Antibody Fv variants against a glutaredoxin family protein

The target was a glutaredoxin family protein from Bacillales: MENKKITVYFSDYCGHCANLKAWLTKKGVPFKAINTENPEVTKELKKRGVTAVPFTIIEDELTGEKDEIIGFNQKKFENICF

The starting Fv, numbered sequentially along each chain, was: VH: QVQLQESGPGLVKPSETLSLTCTVSGFSISFSHLHWVRQAPGKGLEWLGVIANLGETDYNTPFTSRLTISVDTSKNQFSLKLSSVTAADTAVYYCARGFAYRFAHWGQGTLVTVSS VL: EIVLTQSPDFQSVTPKEKVTITCRASQSVDINLHWYQQKPDQSPKLLIKHADELLSGIPSRFSGSGSGTDFTLTINSLEAEDAATYYCQQGKKSPLTFGQGTKLEIK

Computed backbone of the complex, before any changes:
């Protein structure tokens, strides 16, 4: 919760990505955004088996535990982040 | 261990610029919203402003013309500059890490006195 | 600007008694109301987030309630270590604002 690092992989042409970023911003939640139009980013996501955006990694800074969310689901974000 | 520590001059002359630095450790500054809050002696808490991890700033209305918050990620530091100070700016200044517009991590605070 | 008005400003209390502090917002903040404890010469400590969620390590004698404009912090059996100033803070709308504080002292 207070100790989360949030990374959002997005595309400029993705409506759900824009909605997620706007929602996190409105909630005062810091995140890094990584544009998947960079070919190296897309290559790394494919190695993970990730083929859809938004894709979010949430890391607990204290434990190192990671949660991954494909798509934008407010309930899932609230359960993990808030 | 999350830590924030304020540093800077404890005495500033009227009309000059108050300048403080907050040094952080135990968390990533590039994943954090960083705030300044002050407390005049015997008074309550007053939010001054924030710098978001992406660089956008938001300042409390009375301070929009005088306040600058900036970050130096290479030094794990962020700073406050408050120009044209008066005795009314005498306070303990806190830096704080924000998440969802609340503050779980605070510096110890540093008293700044504005006096001739 | 959302003004937070706390009541009372000051209260002298006997150990083991129940203490209630109120915070009223000038407009709705939904559940974006947080409570802090500040002991003399210390920085504030976050006790309760979202009106009623205790942070880890906070004693269960502390509780919060409310939504919208009317909020309450309760200490259900006061201990001597609870002597402090308590602040509510809204996180709904910039500028972020604090209540004026409630100082609790031990009789």
């Amino acid at each position: 919760m207070e100790n989360k690092k949030i990374t959002v992989y997005f595309s400029d042409y993705c409506g759900h990505c824009a909605n997620l970023k706007a929602w996190l911003t409105k909630k005062g939640v810091p995140f890094k955004a990584i544009n998947t139009e960079n070919p190296e980013v897309t290559k790394e996501l494919k190695k993970r088996g990730v083929t859809a955006v938004p894709f979010t990694i949430i890391e607990d800074e204290l434990t190192g535990e990671k949660d991954e969310i494909i798509g934008f689901n407010q309930k899932k974000f609230e359960n993990i982040c808030f | 261990q999350v830590q924030l520590q304020e540093s800077g001059p404890g005495l500033v002359k009227p009309s000059e610029t108050l300048s403080l630095t907050c040094t952080v450790s135990g968390f990533s500054i590039s994943f954090s919203h960083l705030h300044w809050v002050r407390q005049a002696p015997g008074k309550g808490l007053e939010w001054l402003g924030v710098i978001a991890n992406l660089g956008e700033t938001d300042y409390n209305t009375p301070f929009t013309s005088r306040l600058t918050i900036s970050v130096d990620t290479s030094k794990n530091q962020f700073s406050l500059k408050l120009s044209s100070v008066t005795a009314a700016d005498t306070a303990v200044y806190y830096c704080a890490r924000g998440f969802a517009y609340r503050f779980a991590h605070w510096g110890q605070g540093t008293l700044v006195t504005v006096s001739s | 600007e959302i003004v937070l008005t706390q009541s009372p400003d000051f209260q002298s209390v006997t150990p083991k008694e129940k203490v209630t502090i109120t915070c009223r917002a000038s407009q709705s903040v939904d559940i974006n109301l947080h409570w802090y404890q500040q002991k003399p010469d210390q920085s504030p400590k976050l006790l309760i987030k979202h009106a009623d969620e205790l942070l880890s390590g906070i004693p269960s004698r502390f509780s919060g309630s409310g939504s919208g404009t009317d909020f309450t912090l309760t200490i259900n059996s006061l201990e001597a270590e609870d002597a402090a100033t308590y602040y509510c803070q809204q996180g709904k709308k910039s500028p972020l604002t604090f209540g004026q504080g409630t100082k609790l002292e031990i009789k």

All structures and outcomes described here were computed, and are plausible predictions that no measurement has verified.

The first variant combined heavy F31W and F99I. Heavy Phe31 had rested against target Lys5, Ile6 and Lys32, and heavy Phe99 against target Lys4, Val29 and Pro30. The pair was expected to hurt and was dropped. The tryptophan kept its neighbours and hydrogen-bonded to the target Ile6 backbone, but the isoleucine met only target Glu2, suggesting that lost aromatic packing was the cost.

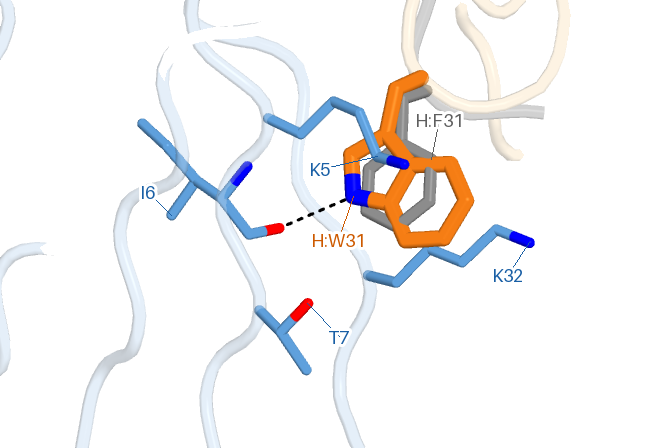
Heavy F31W beside target Lys5, Ile6 and Lys32, with the old side chain gray, the new one orange and target residues blue. Only one of the repeated predictions is pictured each time, with dashes for its possible hydrogen bonds; the text counts only contacts that most of the models share.

Heavy Y101W replaced a CDR-H3 tyrosine that lay against target Lys27 and Gly28 and hydrogen-bonded to the Thr25 backbone. This better predicted binder became the best design so far. The tryptophan retained the packing and bonded to the target Lys26 backbone instead, its larger ring perhaps covering this helix end more fully. Heavy Ser28 gained a backbone hydrogen bond to target Glu61, while heavy His33 lost its bond to target Gly28.

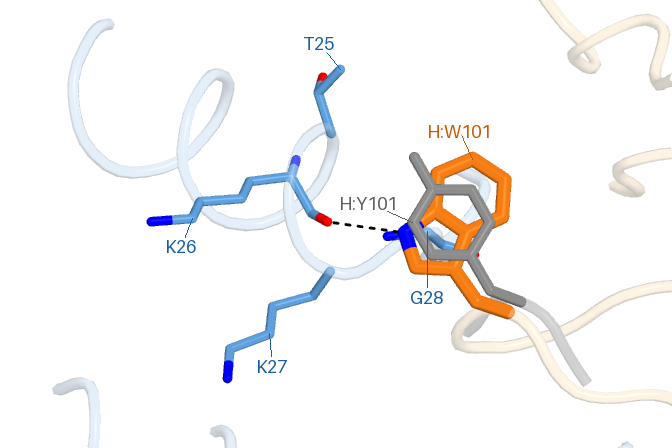
Heavy Y101W with target Thr25 through Gly28.

In CDR-H2, heavy N53D altered an asparagine that touched target Pro30 and hydrogen-bonded to the target Phe31 backbone. Predicted binding was poorer. Aspartate kept the proline contact but lost the bond, probably because it lacks the amide's hydrogen donor. Heavy His33 regained its bond to target Gly28 without making up the difference.

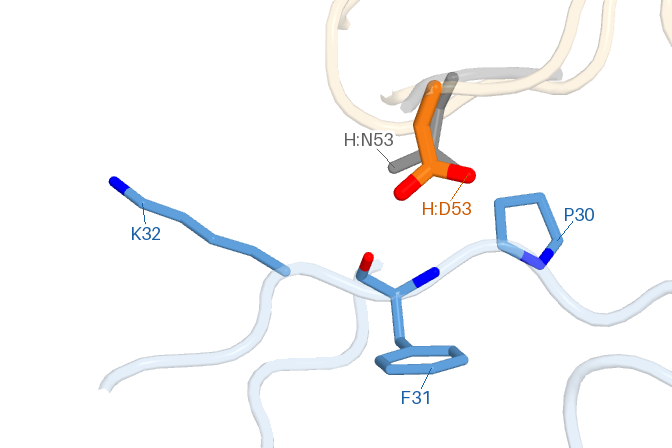
Heavy N53D with target Pro30, Phe31 and Lys32.

The next variant paired heavy F99P with the reversion W101Y. Heavy Phe99 then contacted target Glu2, Lys4, Ile6, Val29 and Pro30, while heavy Trp101 engaged target Lys26 through Gly28. The result was a far poorer predicted binder, with no reliable placement on the target. Since the tyrosine had been tolerated earlier, proline was the likelier cause, removing an aromatic ring and constraining the loop.

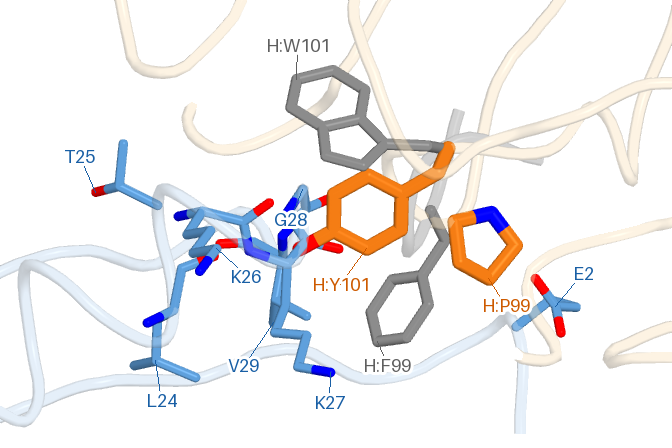
Heavy F99P and W101Y laid onto the earlier design's pose, with target Glu2 and Leu24 through Val29.

Heavy A104S added a hydroxyl to a CDR-H3 alanine that sat against target Glu2. It was expected to hurt. Serine kept that contact, although heavy Ser28 lost its bond to target Glu61. The local contacts offered no clear explanation.

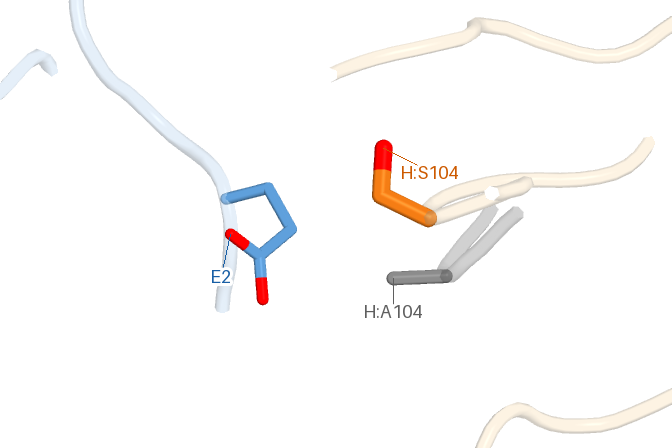
Heavy A104S with target Glu2.

Heavy N53F put a ring in place of the asparagine that met target Pro30 and the target Phe31 backbone. This variant was a much poorer predicted binder. The ring touched both residues but could not form the hydrogen bond, a deficit shared with aspartate. Its bulk may also have displaced CDR-H1, since heavy Ser28 lost its bond to target Glu61 and heavy Phe31 left target Lys5.

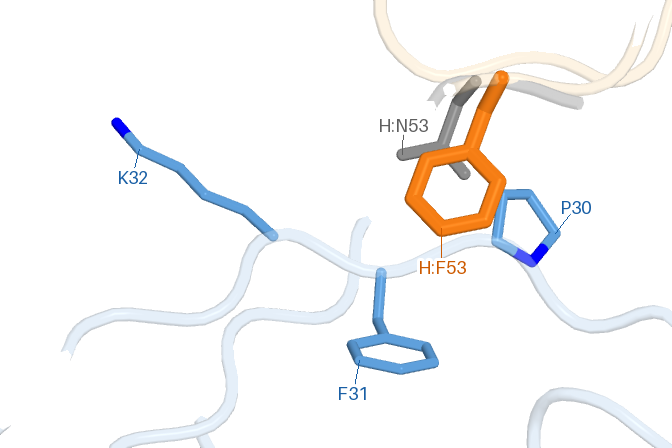
Heavy N53F with target Pro30, Phe31 and Lys32.

Heavy H33Y and W101Q were made together. The CDR-H1 histidine had lain against target Gly28 and Pro30, and the tryptophan along target Lys26 through Gly28. The combination was expected to hurt severely. No dependable complex emerged; crowding by tyrosine or loss of the indole surface could each have been responsible.

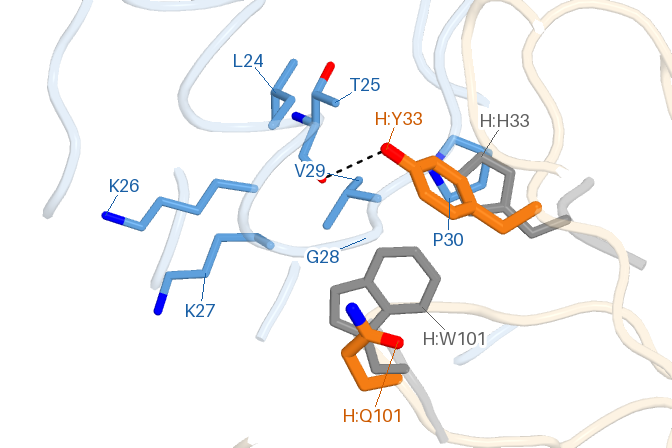
Heavy H33Y and W101Q with target Leu24 through Pro30.

At the base of CDR-H3, heavy R97E reversed the charge of an arginine that formed a salt bridge with target Glu61. Predicted binding was far poorer, and the antibody's position became uncertain. Glutamate probably turned an attraction into a repulsion.

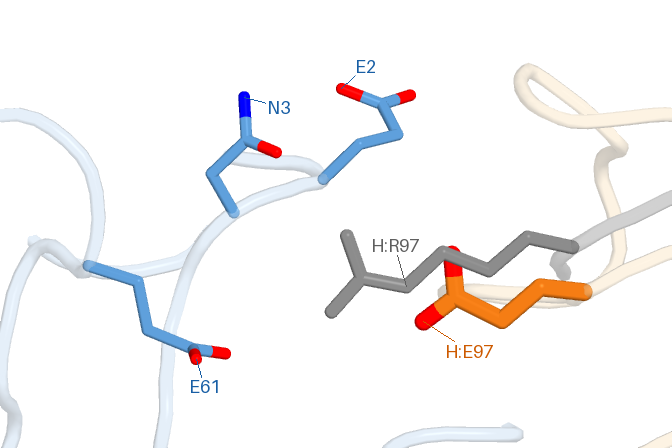
Heavy R97E with target Glu2, Asn3 and Glu61.

Heavy S28D in CDR-H1 came with light K92E in CDR-L3. The serine's backbone had bonded to target Glu61, whereas the lysine had no persistent target contact. Together they were expected to help, and both were carried forward. Aspartate kept the backbone bond and added packing and a salt bridge with target Lys5, while heavy Phe99 reached target Phe82. Light Glu92 also lacked a steady contact, making the salt bridge the likelier explanation, though neither mutation was tested alone.

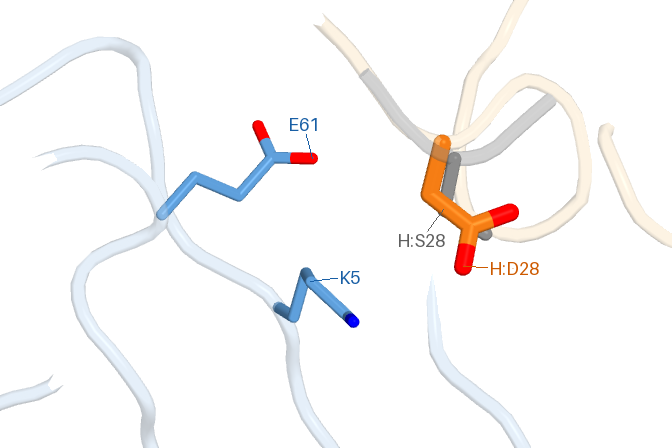
Heavy S28D with target Lys5 and Glu61.

Light H50L changed a CDR-L2 histidine that leaned on target Phe82. Predicted binding was essentially unchanged, so histidine stayed. Leucine made the same contact, suggesting that it needed no imidazole, and heavy Phe99 traded target Phe82 for Glu2.

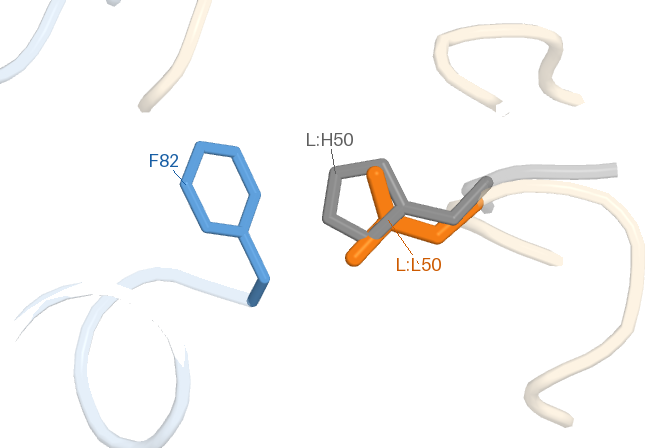
Light H50L with target Phe82.

Heavy H33R replaced the histidine beside target Gly28 and Pro30. A far poorer predicted binder resulted, and it could not be placed with confidence. A long, charged side chain probably fitted badly against this loop.

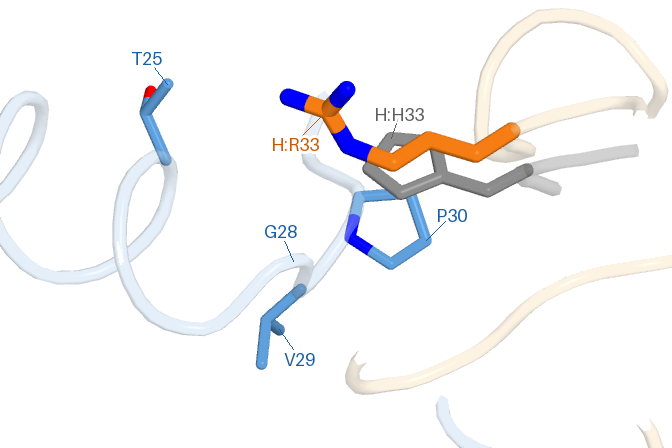
Heavy H33R with target Thr25, Gly28, Val29 and Pro30.

Heavy F31W was then made alone, enlarging the ring that met target Lys5, Ile6 and Lys32. It was expected to help and joined the best design so far. Tryptophan had the same partners, while packing was lost between heavy Asp28 and target Lys5 and between heavy Phe99 and target Phe82. The contacts did not explain the gain, though the indole may have covered these strands better. The result pointed to F99I as the first variant's liability.

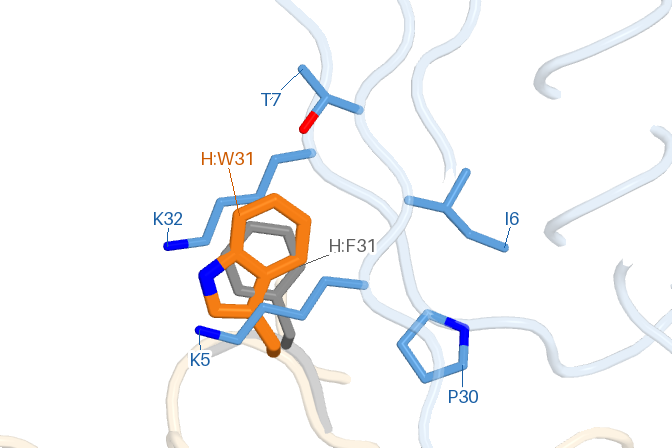
Heavy F31W with target Lys5, Ile6, Pro30 and Lys32.

In CDR-L1, light N32D put a charge on a residue with no lasting target contact. The mutation was expected to be neutral and was not kept. Aspartate only grazed target Lys27, apparently too lightly for the opposite charges to matter.

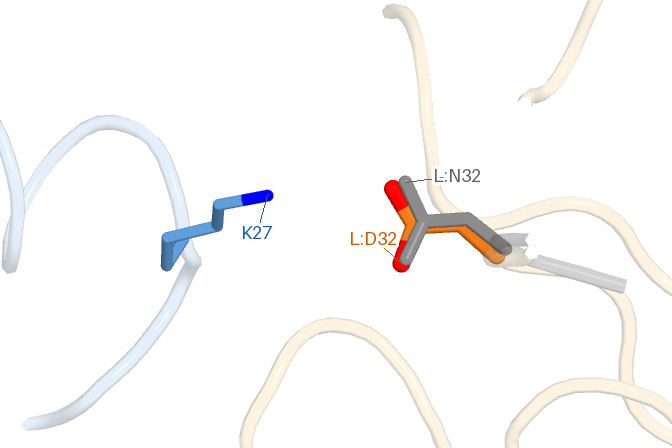
Light N32D with target Lys27.

Another variant joined heavy W31F to light E53T in CDR-L2. The tryptophan had covered target Lys5, Ile6 and Lys32, and the glutamate had brushed target Phe82. Predicted binding stayed about level, and neither mutation was retained. Phenylalanine lost target Ile6 and threonine made no steady contact, but heavy Phe99 picked up target Ile6, and heavy Asp28 gained packing with target Lys5 and a backbone bond to target Glu61. These shifts, or the threonine, may have offset the smaller ring.

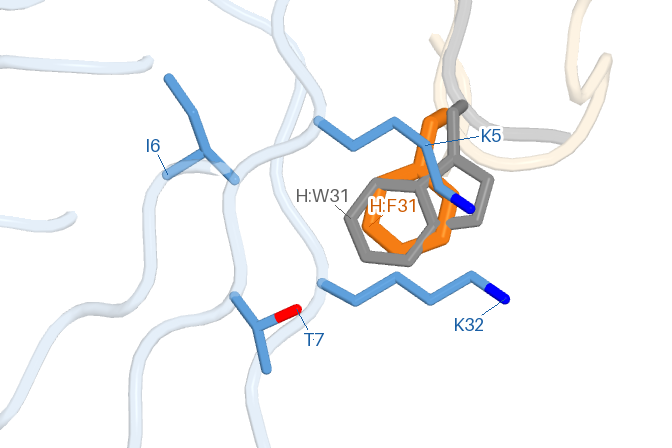
Heavy W31F with target Lys5, Ile6 and Lys32.

Light H50L was repeated with heavy Trp31 present, again replacing the histidine against target Phe82. It was expected neither to help nor to hurt, and was set aside. Leucine now scarcely reached that residue, implying that the contact contributed little.

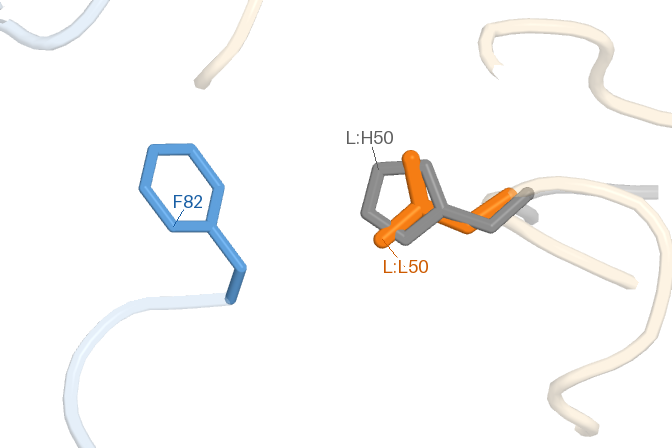
Light H50L with target Phe82.

Heavy W101G removed the side chain that bonded to the target Lys26 backbone and covered target Lys27 and Gly28. This was a poorer predicted binder. Glycine only skimmed the latter residues, and the missing ring probably outweighed gains elsewhere: heavy His33 bonded to the target Gly28 backbone, and heavy Arg97 and Phe99 settled against target Asn3.

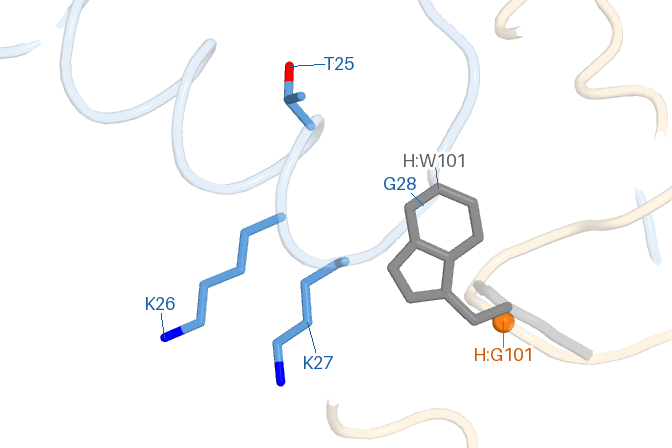
Heavy W101G with target Thr25 through Gly28.

The best design overall, a far better predicted binder than the start, carried heavy S28D, F31W and Y101W and light K92E: VH: QVQLQESGPGLVKPSETLSLTCTVSGFDISWSHLHWVRQAPGKGLEWLGVIANLGETDYNTPFTSRLTISVDTSKNQFSLKLSSVTAADTAVYYCARGFAWRFAHWGQGTLVTVSS VL: EIVLTQSPDFQSVTPKEKVTITCRASQSVDINLHWYQQKPDQSPKLLIKHADELLSGIPSRFSGSGSGTDFTLTINSLEAEDAATYYCQQGEKSPLTFGQGTKLEIK

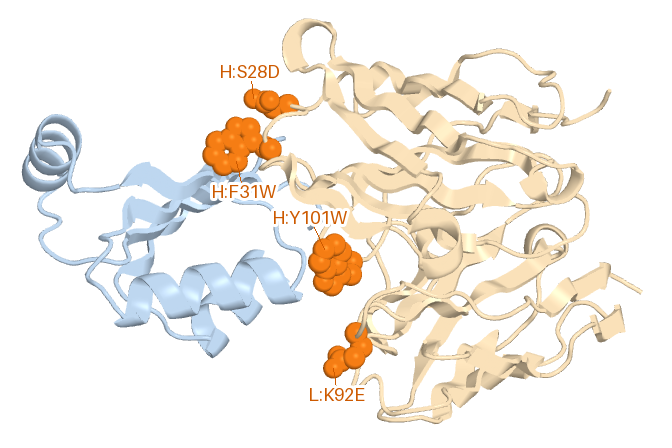
The final complex, with the target pale blue, the binder pale orange and side chains that differ from the start as orange spheres.

The predictions favored a heavy-chain grip on target Lys26 through Lys32 and Glu2 through Ile6. Aromatic side chains supplied much of the packing: tryptophan at heavy 101, phenylalanine at heavy 99 and, less decisively, tryptophan at heavy 31. Heavy Asn53, Ala100 and Trp101 hydrogen-bonded to the target backbone, and heavy His33 fitted beside target Gly28 and Pro30. Complementary charges completed the site, with heavy Arg97 facing target Glu61, heavy Asp28 facing target Lys5, and heavy Arg102 and light Lys49, neither of them varied, facing target Glu2.

The predictions disfavored an acid at heavy 97, arginine at heavy 33, loss of the hydrogen donor at heavy 53, glycine at heavy 101 and serine at heavy 104. Paired mutations also argued against removing the aromatic ring at heavy 99. The substitutions tried at light 32 and 50 made little predicted difference.